Student: The target is the protein archease: MTYKYLEHEADVGILAIGKTLEEAFSEGAKAMFNVMVDIEGVGAKKEVGIKCKAKDIPALFVEWLNELINKRDVEEMFFSEFKVSVKKNEGYELTGKAIGEKINLDIHQVKTEVKAATYSGLKFEEKNKKYYLQCVLDI

The starting binder is a nanobody, numbered sequentially along its chain: QVQLQESGGGLVEAGGSLRLSCLGSGLDLSRFIVGWFRQAPGKEREFVASIGRIDGSTNYADSVKGRFTISRDNAKNTVYLQMSSLKPEDTAVYYCAGLSFSRGLVWGQGTQVTVSS

A model of the two together, with the target as the first chain:
């Protein structure tokens, strides 16, 4: 499916759209990393496991994005491909993979640093057989 | 003012050596991936070398591999570029750049290196 950037004064809003919830989560992650780096230049060479949970889907989306930021920092990697599985139990649990490579200032075209995904502008909608997720990134 | 401050540039004869320093002024460079870039007159800026934050892994442009060494001294908040076997083609303004989680990519003002034949 796709993602879009929303007009915002000092920060960046993202809107992720998918035919499935997992696709929307993937598109949100791509949008966030494309703020940080030209994602087209990030090779899909190494995968990193992701696990997080939250009480509802909007909160899970924020937790997903922030866990990806944490893995970027800990692994010193940029990511360009994402695989997501979401299970409902008492709340929601995400198991996923982020695929990318070690940060390389020779080849990676770094753009704007993302400090966090926030609860600002957070919306989740299911309409017209699609899933819409948006939030504001702290840059 | 918070920025990267390069030093150590100058005029040197071909075959000589020079060490550039990048000091974090108000920045903790241990939290940065640090790189050196250079720009010769009339040319685009090009990558020279970089050093990782966590494991100290290094990358070098092919044109300088084996001649230049990047290193980090966190106690002095400084990253070095040791240049050996210098060639006239190495003449450029050398820029230090750092990538961090809180500031993105930041640049120094540059230091001139001139290699005479």
């Amino acid at each position: 499916m796709t993602y879009k950037y929303l007009e915002h004064e000092a920060d960046v809003g993202i809107l992720a759209i998918g035919k499935t919830l997992e696709e929307a989560f993937s598109e949100g992650a791509k949008a966030m990393f494309n703020v940080m780096v030209d994602i087209e230049g990030v090779g899909a060479k190494k995968e990193v496991g992701i696990k997080c949970k939250a009480k509802d889907i909007p909160a899970l989306f924020v937790e997903w994005l922030n866990e990806l930021i944490n893995k970027r920092d800990v692994e010193e990697m940029f990511f360009s491909e994402f695989k997501v599985s979401v299970k409902k139990n008492e709340g929601y649990e995400l198991t996923g993979k982020a695929i990318g490579e070690k940060i390389n200032l020779d080849i990676h075209q770094v753009k704007t640093e993302v400090k966090a995904a926030t609860y600002s502008g957070l919306k989740f909608e299911e309409k017209n057989k699609k899933y819409y997720l948006q939030c504001v990134l702290d840059i | 003012q918070v920025q990267l401050q390069e030093s150590g540039g100058g005029l040197v004869e071909a075959g000589g050596s020079l060490r550039l320093s990048c000091l974090g002024s108000g920045l903790d460079l241990s939290r940065f991936i640090v790189g050196w870039f250079r720009q010769a007159p009339g040319k685009e800026r090009e990558f020279v070398a970089s050093i990782g934050r966590i494991d100290g892994s290094t990358n070098y442009a092919d044109s300088v591999k084996g001649r230049f060494t990047i290193s980090r001294d966190n106690a002095k908040n400084t990253v070095y570029l040791q240049m050996s076997s210098l060639k006239p083609e190495d003449t450029a303004v050398y820029y230090c750049a750092g990538l961090s989680f809180s500031r993105g990519l930041v640049w120094g003002q540059g230091t001139q290196v001139t290699v005479s034949s």

Tutor: All the structures and binding outcomes here are computed predictions, and none has been measured.

Student: The binder's L99, in CDR3, rests against target I103 and V110. Could L99M boost binding?

Tutor: No, it is predicted to reduce binding, so the starting design remains our template. No reliable pose emerges, but branched leucine may fit this hydrophobic patch better than longer, more flexible methionine.

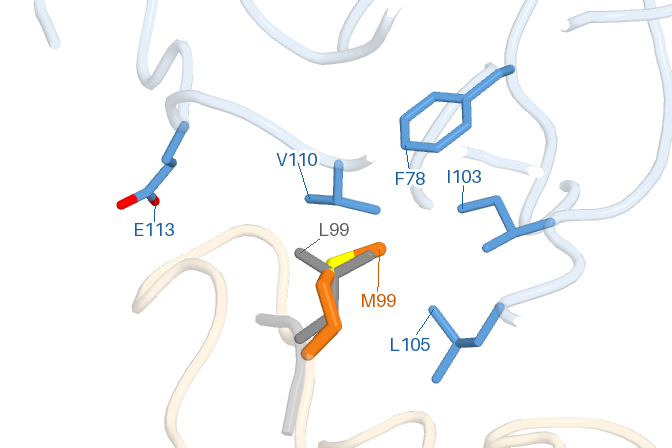
L99M is shown with the old side chain in gray, the new one in orange, and target F78, I103, L105, V110 and E113 in blue. Here and below, any dashes link polar atoms that lie close in one sampled model; a bond that most other predictions lack is treated as absent in the text.

Student: Binder R53 hydrogen-bonds to target D73 and E76 and forms a salt bridge with the latter. In CDR3, F101 touches target D73, S102 grazes target K115, and L105 meets target V110. Is R53L/F101G/S102N/L105K a gain-of-affinity combination?

Tutor: No, predicted affinity falls sharply, and the variant cannot be placed with confidence. Losing a salt bridge and two hydrophobic side chains could explain that, though the blame cannot be divided.

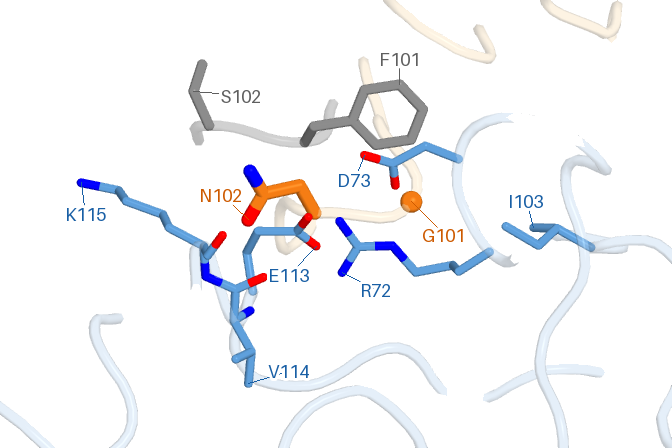
F101G and S102N are laid onto the template's pose near target R72, D73, E113 and K115.

Student: G52, in CDR2, only brushes target E76. What is your verdict on G52L: a help, a hindrance, or neither?

Tutor: A predicted help, and this variant becomes the template. L52 packs against target E76, probably filling space that glycine leaves empty. The gain comes even though binder I33 loses contact with target E76, and binder L99 with target I103.

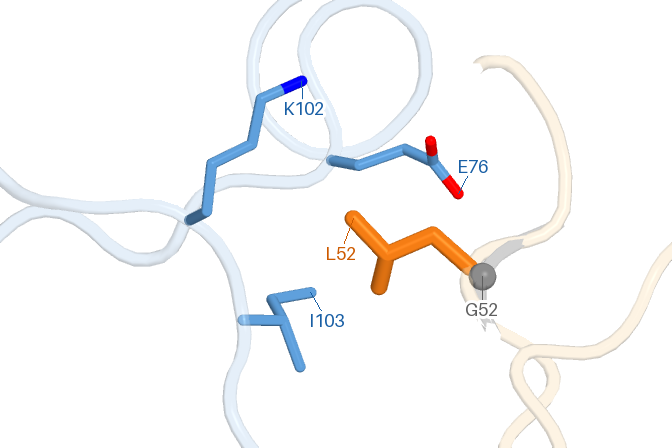
G52L is shown with target E76, K102 and I103.

Student: I33, in CDR1, contacts target I103 and L105. Binder F101 now lies against target R72, D73 and I103, while binder S102 and R103 skim target E113, with S102 also near K115. Could I33L/F101R/S102G/R103Y strengthen binding?

Tutor: Yes, stronger binding is expected, and all four enter the template. L33 keeps the same partners, and Y103 still only skims target E113. R101 forms a salt bridge with target D73, despite the nearby positive charge of R72, and G102's backbone hydrogen-bonds to target E113. Binder F37 and L99 pick up target L105 and I103 respectively, while binder S50 loses target L105. The new polar bonds plausibly help, but no substitution is isolated here.

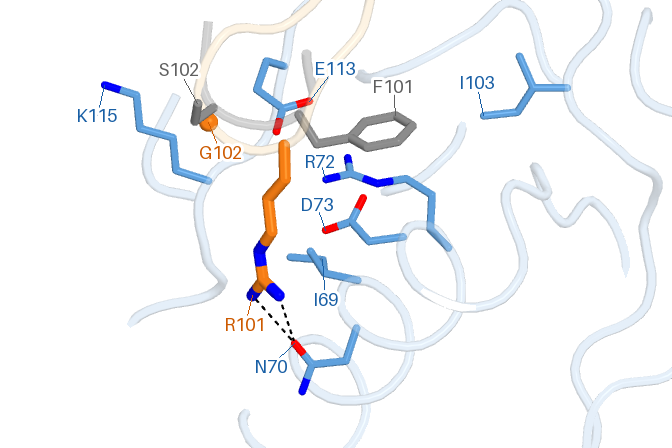
F101R and S102G appear with target R72, D73, E113 and K115.

Student: The binder's L105 sits against target V110. Is L105M a gain-of-affinity substitution?

Tutor: No, computed affinity is about the same, so the template keeps leucine. Methionine reaches the target's L105 as well as V110, but one hydrophobic side chain seems to serve as well as the other.

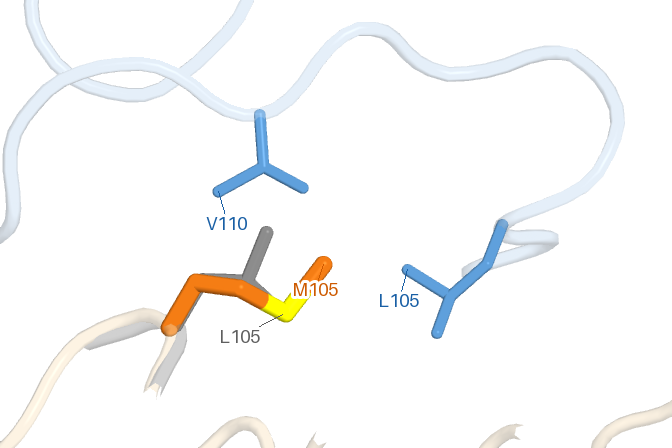
Binder L105M is shown beside target L105 and V110.

Student: I54, in CDR2, packs against target E76 and hydrogen-bonds to it through the backbone, while binder L105 still meets target V110. Is I54T/L105M a help, a hindrance, or neither?

Tutor: A help, by prediction, and both are carried forward. T54 keeps the old contacts and adds a side-chain hydrogen bond to target E76, while M105 lies against target L105. Binder L33 also gains contact with E76, and binder D55 no longer holds its negative charge close to it. Since L105M alone changes little, threonine is the likelier contributor, its hydroxyl suiting an acidic partner.

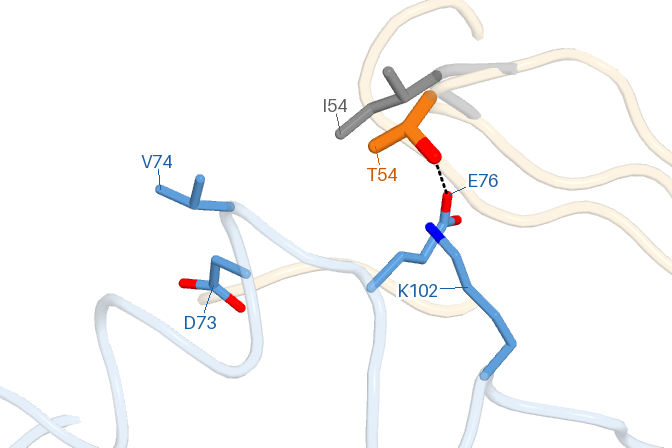
I54T is shown with target D73, V74, E76 and K102.

Student: Binder L99 contacts target I103 and V110, and G104, also in CDR3, lightly touches target E113. Could L99I/G104L boost binding?

Tutor: No, modelled binding is far weaker. I99 meets target L105 instead, and L104 finds no stable partner. Binder G102 loses its bond to target E113 and binder M105 leaves target L105, although binder R101 gains a backbone bond to target R72 and Y103 settles against target E113. Altered branching or the loss of a flexible glycine may reshape CDR3.

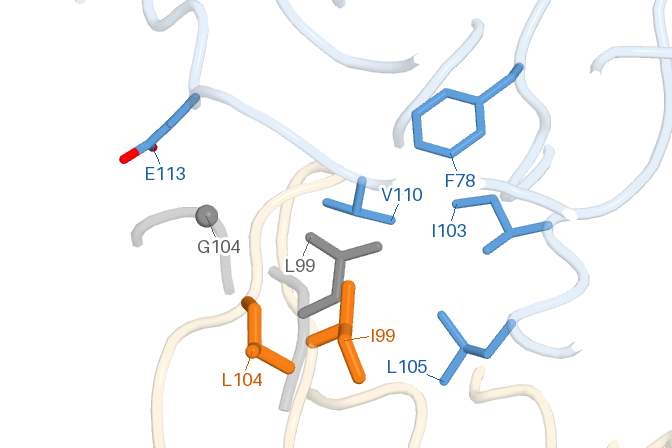
L99I and G104L appear with target I103, L105, V110 and E113.

Student: N59, in CDR2, hardly reaches target N104. Does N59T bring a gain in affinity?

Tutor: No, predicted affinity stays level, and the template is unchanged. Threonine makes the same marginal contact, which suggests that this position contributes little.

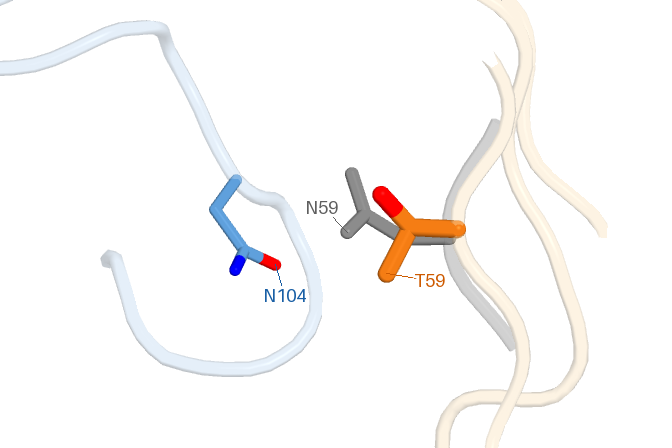
N59T is shown beside target N104.

Student: Binder L33 touches target E76, I103 and L105, and binder L52 touches target E76 and K102. Binder T54 and G102 hydrogen-bond to target E76 and E113 respectively. How do you judge L33T/L52F/T54R/G102S?

Tutor: A large hindrance in the predictions, with no dependable pose. Arginine might look attractive beside a glutamate, but R54 and F52 may crowd that spot, while T33 offers less hydrophobic surface. Any of the four could contribute.

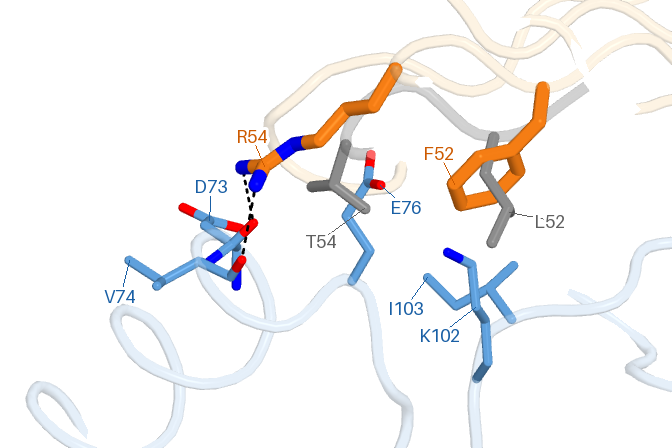
T54R and L52F appear with target D73, V74, E76 and K102.

Student: G35, in CDR1, just grazes target L105. Could G35Y improve binding?

Tutor: No, it is expected to weaken binding greatly. There is no trustworthy pose to inspect, but a tyrosine ring probably needs more room than this position offers.

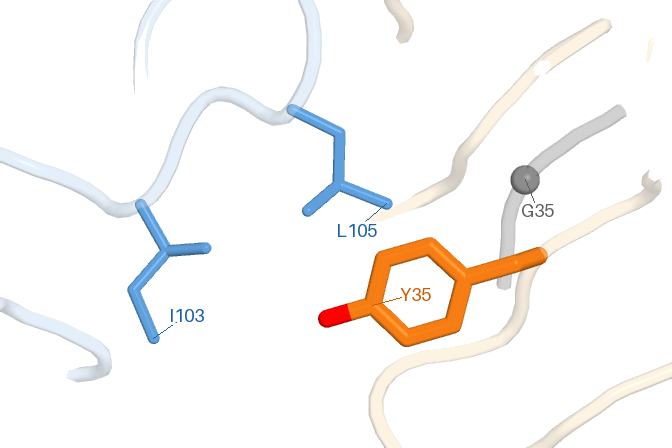
G35Y is shown with target I103 and L105.

Student: Binder G102 has that backbone hydrogen bond to target E113. Is G102S alone a gain-of-affinity substitution?

Tutor: No, it reduces predicted affinity. Serine loses the bond and makes no lasting contact with the target. Glycine may permit a backbone shape that serine disfavors, which suggests that S102G contributes to the earlier gain.

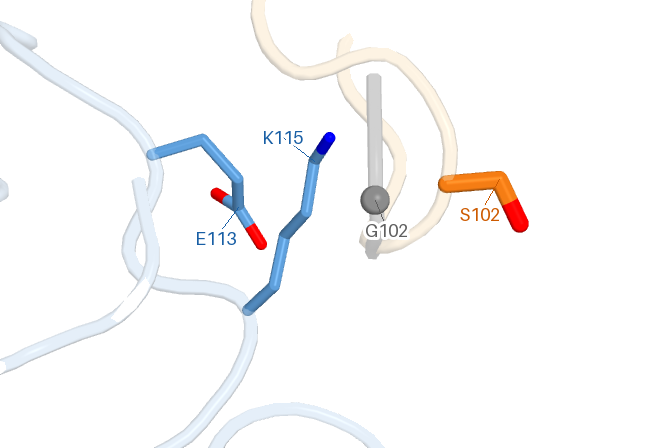
G102S is shown with target E113 and K115.

Student: Binder T54 bonds to target E76, R101 pairs with target D73, G102 bonds to target E113, and M105 touches target L105. Does T54I/R101F/G102S/M105L help, hinder, or do neither?

Tutor: It hinders predicted binding severely. Restoring these starting residues removes the threonine's side-chain hydrogen bond, the D73 salt bridge and the E113 bond, and binder L105 has no stable contact. F101 spreads over target R72, D73, I103 and E113. Binder D55 pairs with target K102 but again approaches the like-charged E76. Broad aromatic contact apparently cannot make up for the combined losses.

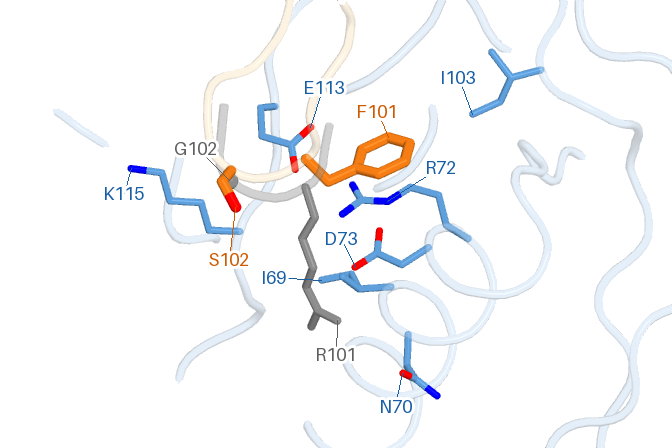
R101F and G102S appear with target R72, D73, I103 and E113.

Student: S100, in CDR3, makes only glancing contact with target E113. Could S100G boost binding?

Tutor: Yes, it is predicted to, and it joins the template. G100 still hardly touches E113, and the only added contact is binder R53 packing against target E76. The contacts do not really explain the gain, though glycine may let the loop settle more comfortably.

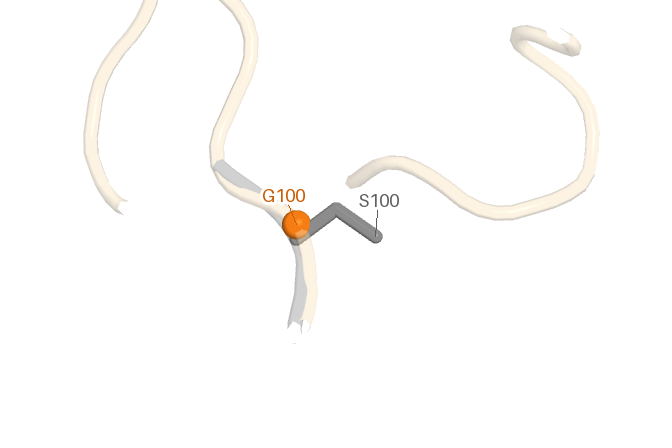
S100G is shown with no target residue close enough to be drawn.

Student: Binder L99 still rests on target I103 and V110. Is L99E a gain-of-affinity substitution?

Tutor: No, computed affinity drops steeply. E99 leaves that patch for a salt bridge with target R72, and binder M105 loses target V110. Binder Y103 and G104 gain backbone bonds to target E113, but these polar additions apparently cannot repay the lost hydrophobic packing.

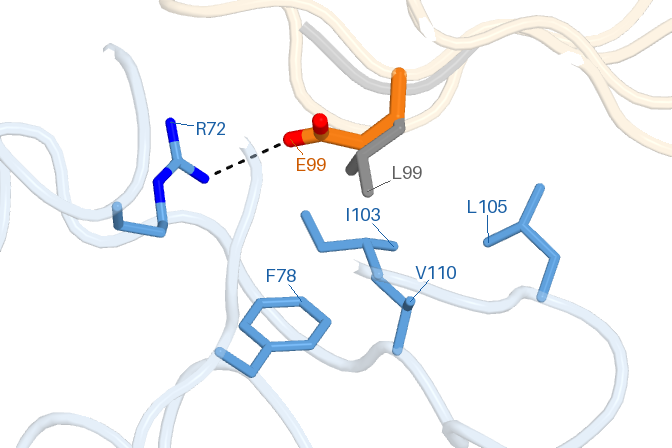
L99E is shown with target R72, F78, I103 and V110.

Student: Binder N59 now brushes target I103 and N104. What is your verdict on N59H?

Tutor: Neither help nor hindrance to predicted binding, so asparagine stays. Histidine does pack against target N104, but contact at this apparent edge of the interface seems to be worth little.

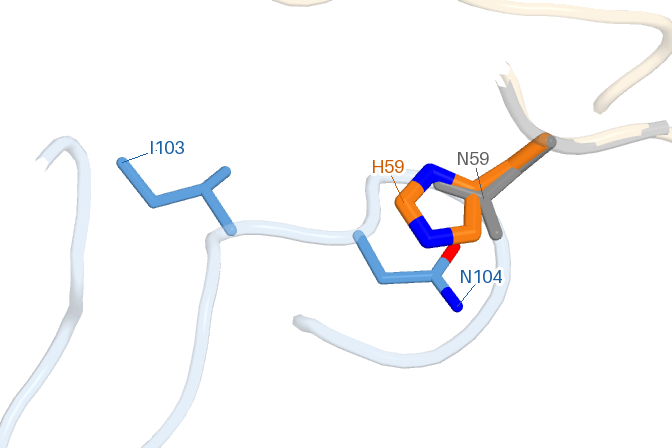
N59H is shown with target I103 and N104.

Student: Binder L52 contacts target E76 and K102, R53 bonds to target D73 and E76, D55 grazes target K102, and L99 covers target I103 and V110. Could L52V/R53N/D55I/L99T strengthen binding?

Tutor: No, binding is expected to be much weaker, and no convincing pose emerges. Shortening binder residues 52, 53 and 99 may loosen CDR2 and CDR3 together, though the individual effects cannot be separated.

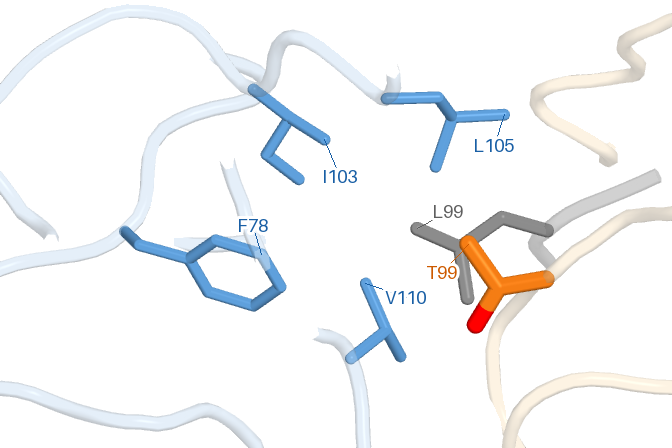
L99T is shown with target F78, I103, L105 and V110.

Student: Binder R53 hydrogen-bonds to the backbone of target D73, and holds target E76 through packing and its own backbone. Binder N59 skims target I103 and N104. Does R53H/N59S raise affinity?

Tutor: No, it lowers predicted affinity. H53 keeps the E76 contacts but loses the D73 bond, and S59 has no steady partner. Binder L33 also leaves target E76, while binder D55 gains a salt bridge with target K102. Since position 59 tolerates other substitutions, histidine's shorter reach is the likelier cause.

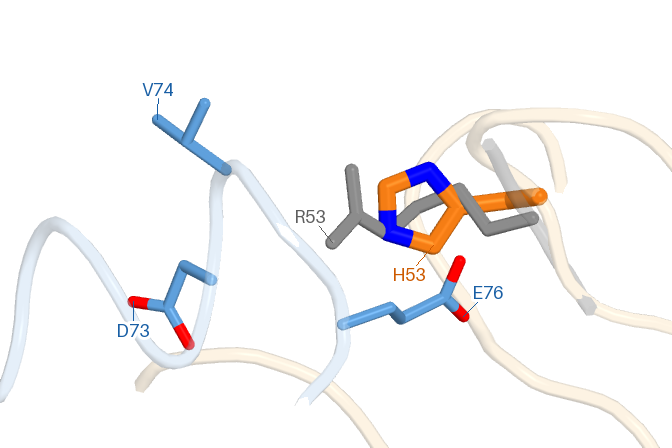
R53H is shown with target D73, V74 and E76.

Student: Which design comes out best overall?

Tutor: The template carrying I33L/G52L/I54T/S100G/F101R/S102G/R103Y/L105M. It is predicted to bind far better than the start, with a confidently modelled interface. Its sequence is: QVQLQESGGGLVEAGGSLRLSCLGSGLDLSRFLVGWFRQAPGKEREFVASILRTDGSTNYADSVKGRFTISRDNAKNTVYLQMSSLKPEDTAVYYCAGLGRGYGMVWGQGTQVTVSS

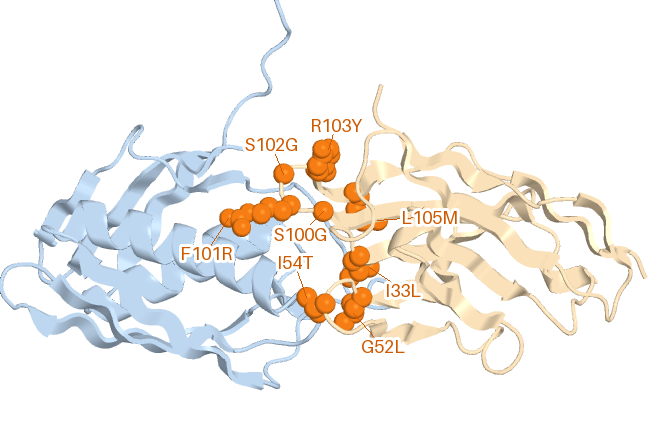
The whole complex shows the target in pale blue and the binder in pale orange, with side chains that differ from the start as orange spheres.

Student: What does this target want from a binder?

Tutor: The predictions favor hydrophobic cover for target I103, L105 and V110, supplied by binder L33, L99 and M105, with framework F37 and F47. Leucine looks especially suited to position 99, where every variant with a replacement fares worse.

Around target E76 and D73, they favor packing combined with well-placed polar groups on the binder: leucine at 52, a long hydrogen-bonding arginine at 53, a small hydroxyl-bearing threonine at 54, and arginine at 101 for the salt bridge. They also favor glycine at binder positions 100 and 102, the latter bonding to target E113 through its backbone.

Binder position 59 offers no predicted gain among the residues tried. The predictions argue against a bulky ring at 35, a negative charge at 99, and giving up the hydrophobic patch for extra polar contacts.